# Designing a minibinder against the toxin RelE

The target is the addiction module toxin RelE from Rubrivirga, or possibly one domain of it. The site is a helical surface beside a short strand, where hydrophobic side chains lie among several arginines.

Target sequence: MSDSRKPLDFWADAREVLRGCPAPVRQRVGFALDEAQRGKTSGSAKPRNDVGKGVYAITTDRDSETYRTFYVARFAEAVYCFYVVHKKATTGKALPERQKKLAAARYREIVEWRASEGLR

Starting binder, 66 residues: MPSDKFERAVREYKEELKNDPDESPNEAADKLLAFLREGVRQGLITEDEAYAIYGDFLLDISPDRR

The two are predicted to dock like this:
Amino acid sequence: MSDSRKPLDFWADAREVLRGCPAPVRQRVGFALDEAQRGKTSGSAKPRNDVGKGVYAITTDRDSETYRTFYVARFAEAVYCFYVVHKKATTGKALPERQKKLAAARYREIVEWRASEGLR
Amino acid sequence: MPSDKFERAVREYKEELKNDPDESPNEAADKLLAFLREGVRQGLITEDEAYAIYGDFLLDISPDRR
Repeated sequence: MSDSRKPLDFWADAREVLRGCPAPVRQRVGFALDEAQRGKTSGSAKPRNDVGKGVYAITTDRDSETYRTFYVARFAEAVYCFYVVHKKATTGKALPERQKKLAAARYREIVEWRASEGLR
Repeated sequence: MPSDKFERAVREYKEELKNDPDESPNEAADKLLAFLREGVRQGLITEDEAYAIYGDFLLDISPDRR
């Protein structure tokens, strides 16, 4: 049978960070990534073009904590899940711009790596 | 919660799928989902529990690129 889903690949430490998240967070993220593999967009995922073209962030709220999981779905060969951040709402001046910069840096790593491999 | 017997069967099947060199991650995930959906039909597990197990398996079986 033809596989109608794109492969899912993890970049950097994203899978290990997800494995450290509470089970409800991992389960919501797994569902959202499965939908992305099928060409769909989960209701918990929002576009993040400020991070990179085709980037989405899955937001999972639980007990006043927010987890954001970044993935890019526009590439033909795979969905790449590349950055997971845990935002405790009480961190005050947590650095949303810092988190965006880190996500964007990882997105650029993927783009540069794909170019070095001859992927378009 | 799943019965002890069904829970053990799920764990065993996950290991079988993970260790099968002929199974791509997508194929393994589809087979596990089908197995879990049959458990739901038989009343051994709820749909929510099935999807929770499936989501964790998908994260576990997917490869790291870099």

In the starting complex, binder helix 2 meets target R5, Q37 and R38. Helix 3 runs past target F31, Q27, R26 and L18, and the binder's tail follows the strand from target L8 to W11. All structures here are predicted, and every change in binding reflects how a computer model rates the interface, not a measurement.

Each trial mutates the running best, which is initially the starting binder. Mutations always refer to the binder.

## The tail and the binding helices

Trial 1 combines N26P, G55R and R66L, and is expected to reduce affinity. The variant cannot be placed reliably, so only the old contacts offer clues. Binder N26 hydrogen-bonds to target R5 and Q37, which a proline side chain cannot do. Binder G55 lies near target G30, and binder R66 rests against target W11. Any of the mutations could be responsible.

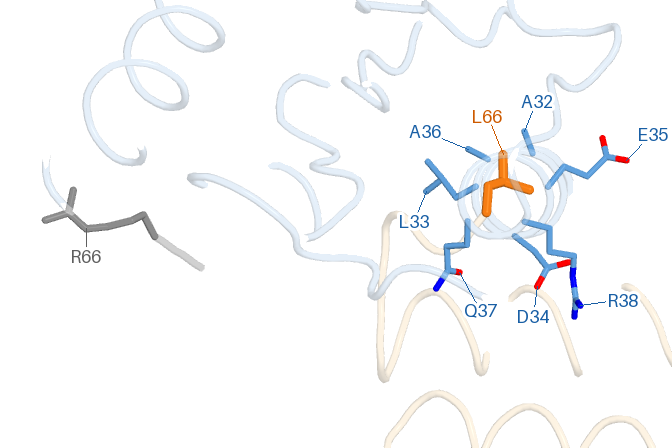
R66L, with the variant laid onto the earlier pose, showing the old side chain in gray, the new one in orange and target residues A32 to R38 in blue. Dashes in these pictures mark polar contacts in a single prediction; some don't hold up in repeat predictions, and the text doesn't count them.

Trial 2, D60E, leaves predicted affinity about the same. The longer acid keeps the backbone hydrogen bond to target R15 but loses the salt bridge to target R19, suggesting that this bridge contributes little. The running best retains D60.

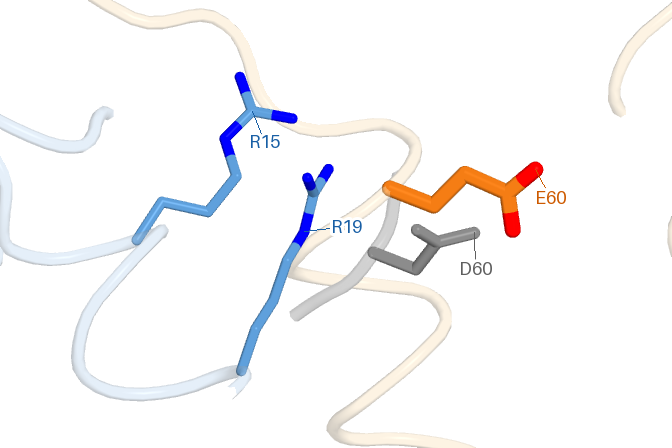
D60E beside target R15 and R19.

Trial 3 makes N26K, L59D and R66S, a combination disfavored by the calculation. Again no dependable binding mode emerges. Binder L59 lies against target F10 and L18, where an aspartate would probably be costly to bury, but the simultaneous mutations at 26 and 66 prevent a firm attribution.

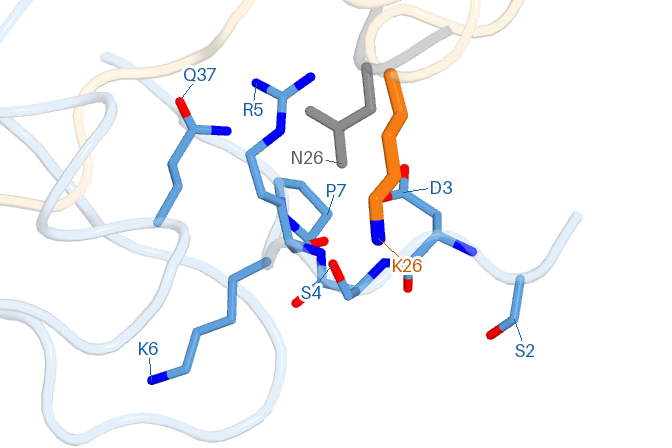
N26K laid onto the earlier pose, with target S2 to P7 and Q37.

In trial 4, A52M makes no appreciable difference to computed binding. Methionine contacts target Q27 just as alanine does, so the position seems to have room that brings no reward when filled. A52 stays.

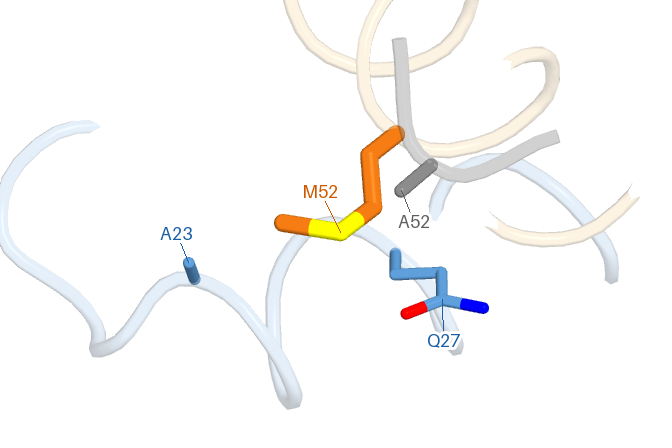
A52M with target A23 and Q27.

With P63L, the binder in trial 5 is predicted to bind more weakly, and its placement becomes uncertain. Binder P63 makes a backbone hydrogen bond with target F10. Leucine has the backbone atoms to do the same, so the loss may reflect proline's ability to restrain the shape of the tail. The starting binder remains the running best.

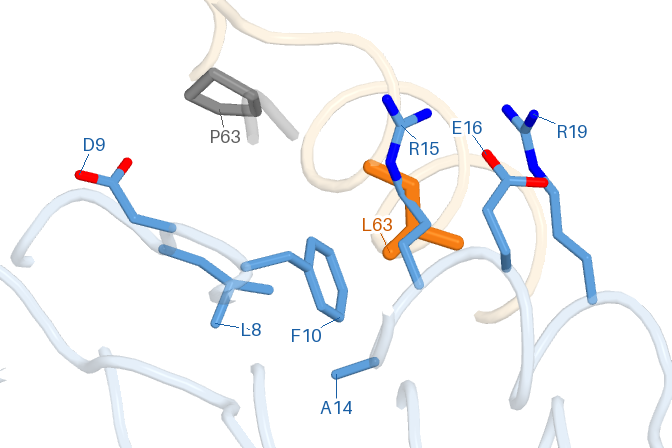
P63L laid onto the earlier pose, near target L8 to F10, R15 and R19.

## The end of helix 3 and the F10 patch

Trial 6, L59I, is expected to enhance affinity greatly. Leucine contacts target F10 and L18, while isoleucine keeps those contacts and also reaches target R15, R26 and G30. The two side chains have equal mass, but isoleucine branches nearer the backbone and apparently fits this hydrophobic patch better. Elsewhere, binder N26 gains a hydrogen bond to the backbone of target K6, and binder R65 leaves target Y80. This variant becomes the running best.

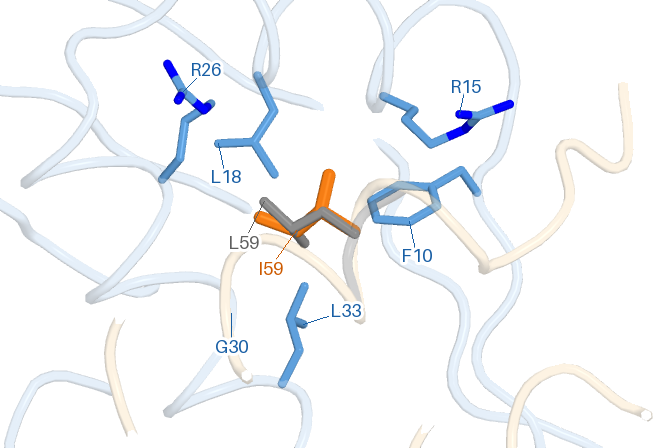
L59I among target F10, R15, L18, R26, G30 and L33.

Trial 7 introduces G55L, S62V and R65K, which together are computed to be strongly favorable. Where glycine only grazes the target helix, binder L55 lies against target R26, V29 and G30. Binder V62 keeps serine's contact with target F10, though not with L8. Binder K65 preserves the arginine's salt bridge to target D9, its backbone bond to F10 and its contacts with W11 and W113.

The binder also shifts, bringing its N26 to target P7 and L8 and its L33 to target D34. Filling the space at 55 is a plausible source of the gain, but no trial isolates it. All three mutations are carried forward.

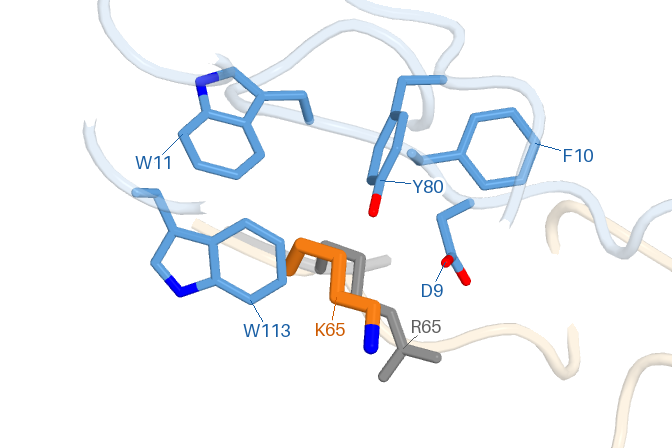
R65K with target D9, F10, W11, Y80 and W113.

D64A, in trial 8, is favored by the calculation. It trades a salt bridge with target R15 for a contact with target F10, while binder L55 slips away from target G30. An exposed ion pair competes with water and may be worth less than a methyl group against an aromatic ring. A64 joins the running best.

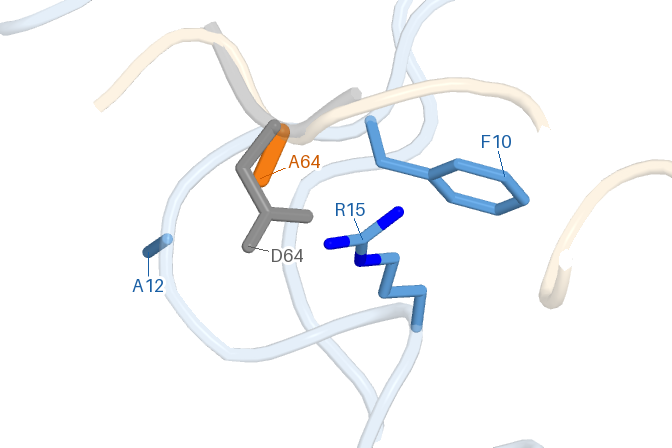
D64A near target F10, A12 and R15.

## The tyrosines of helix 3

Trial 9 brings together R37D, Y51A and L55V, and is predicted to bind far more weakly, with no reliable placement. R37D should relieve repulsion from target R38. However, Y51A removes a ring that covers target G30, F31 and D34, and L55V shortens the side chain reaching target R26 and V29. Lost packing may outweigh any benefit from charge, although the effects cannot be separated. The set is discarded.

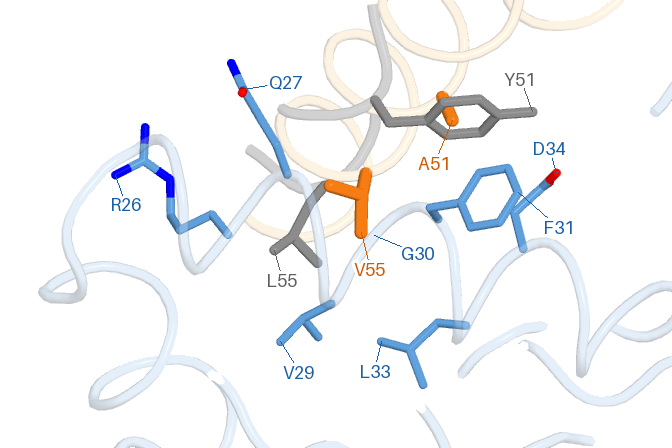
L55V and Y51A facing target R26, Q27, V29 to F31, L33 and D34.

Trial 10, Y54A, is computed to be highly unfavorable. In the running best, binder Y54 hydrogen-bonds to target R5 and Q37, whereas alanine makes no persistent contact. Binder Y51 also loses its hydrogen bond to target D34, and new contacts at binder L55 and I59 do not compensate. Y54 is retained, and its long reach and polar tip appear to secure this side of the interface.

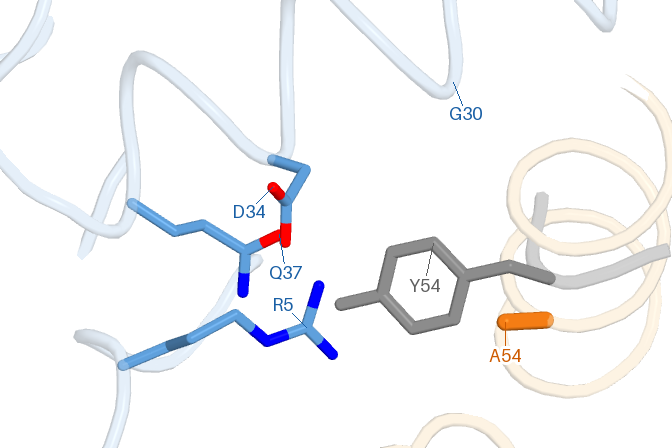
Y54A with target R5, G30, D34 and Q37.

In trial 11, Y51M is expected to reduce affinity sharply. Methionine still contacts target G30, F31 and D34, but it cannot replace tyrosine's hydrogen bond to D34. Binder N26 and L33 lose packing as well. A flexible hydrophobic chain thus seems a poor substitute for a flat ring bearing a hydroxyl, and Y51 stays.

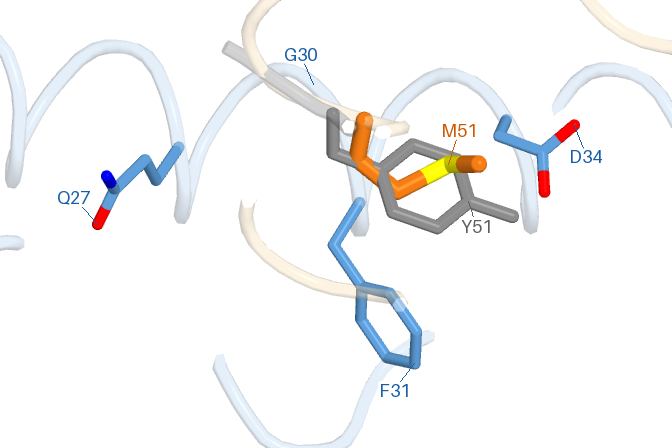
Y51M beside target Q27, G30, F31 and D34.

## The edges of the interface

The calculation strongly disfavors trial 12, which combines L33W, P63W and R66K. Without a credible model of the complex, the cause is uncertain. Tryptophan might crowd target D34 at binder position 33 or disturb the tail at 63, where the proline now only brushes target F10 and R15. Lysine at 66 keeps the charge but might cover target W11 less well. None is adopted.

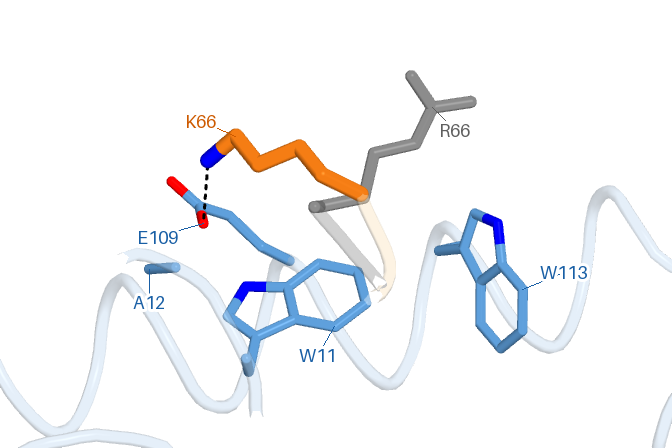
R66K with target W11, A12, E109 and W113.

Trial 13 makes D56N, V62M and R66F, and is predicted to bind much more weakly. Binder N56 offers target R26 a neutral hydrogen bond in place of a salt bridge. Binder F66 largely loses the arginine's contact with target W11 and its backbone bond to A12. Binder M62 keeps valine's contacts, but binder A64 leaves target F10. Any of these losses could contribute, and the running best is unchanged.

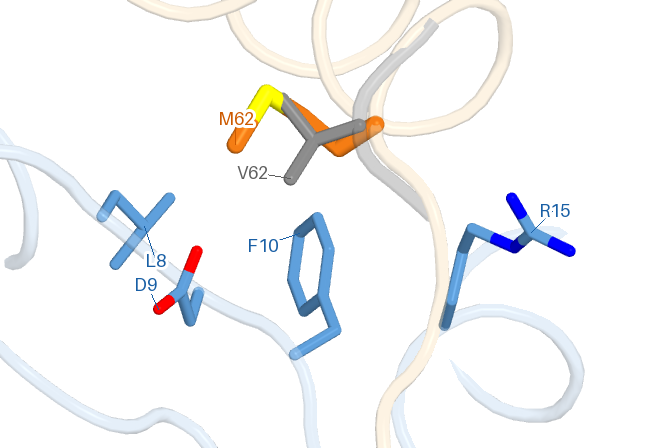
V62M near target L8, D9, F10 and R15.

A9R, D30A and L33R, tested together in trial 14, are computed to be very unfavorable and are dropped. Binder position 9 has no lasting target contact in either form. D30A removes a salt bridge to target R5. Binder R33 gains one to target D34, but sits close to target R5 and R38. Removing an acid while adding a base probably suits this positively charged edge poorly.

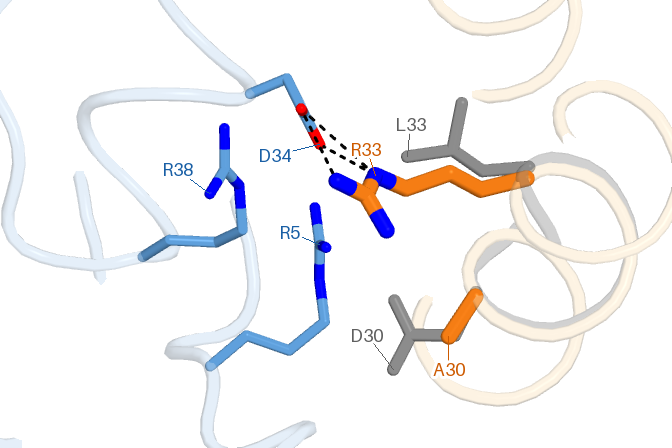
L33R and D30A with target R5, D34 and R38.

Trial 15 repeats D60E in the current running best, with essentially no change in predicted affinity. Binder D60 now only skims target R19, and glutamate makes no consistent contact, in keeping with a minor role. D60 stays.

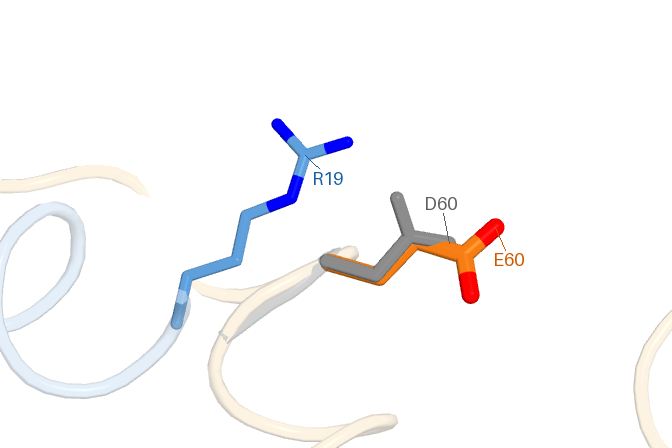
D60E and target R19.

Trial 16 combines A52V, L58Q and P63A, and is expected to reduce affinity substantially. Binder V52 adds a contact with target A23, while binder A63 remains peripheral. Binder Q58 gains a hydrogen bond to target Q37 but gives up leucine's contact with target F10, and binder N26 moves from target L8 toward R5. Uncovering F10 is a reasonable explanation, though the lost proline may matter too. The mutations are not kept.

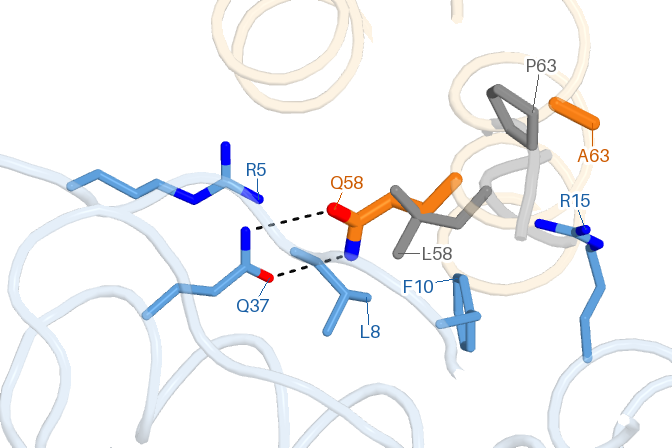
L58Q and P63A with target R5, L8, F10, R15 and Q37.

## The complete interface

The best design overall comes from trial 8 and carries G55L, L59I, S62V, D64A and R65K. It is predicted to bind far more tightly than the starting binder, and its interface is modelled with confidence.

Final binder: MPSDKFERAVREYKEELKNDPDESPNEAADKLLAFLREGVRQGLITEDEAYAIYLDFLIDIVPAKR

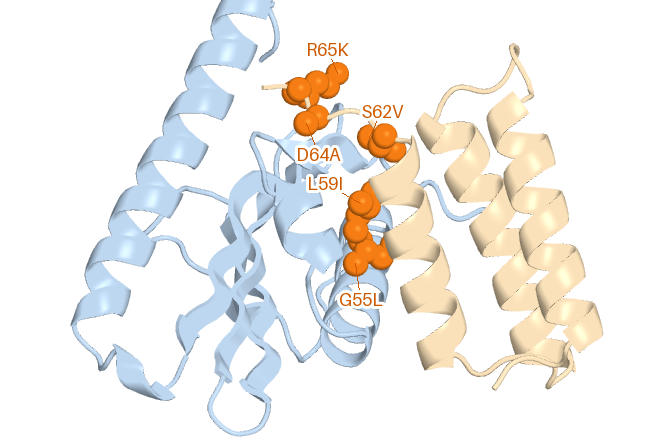
The final complex, with the target in pale blue, the binder in pale orange and the side chains that differ from the start as orange spheres.

The predictions favor a hydrophobic center over target L8, F10, L18 and V29, supplied by binder L55, L58, I59, V62 and A64. Single mutations support isoleucine over leucine at 59 and alanine over aspartate at 64. They also support tyrosines at binder 51 and 54, which hydrogen-bond to target D34 and to target R5 and Q37, respectively, and a proline at binder 63.

With less direct evidence, the predictions favor acids at binder 30 and 56, facing target R5 and R26, and an asparagine at 26 to bond with the target backbone. The tail suits long basic side chains, with binder K65 pairing with target D9 and binder R66 resting on target W11. Binder positions 52 and 60 tolerate the single substitutions tried.

The clearest changes to avoid are replacing either tyrosine or the tail proline. The combined trials also caution against polar side chains at binder 58 and 59, and against added positive charge near target R5 and R38.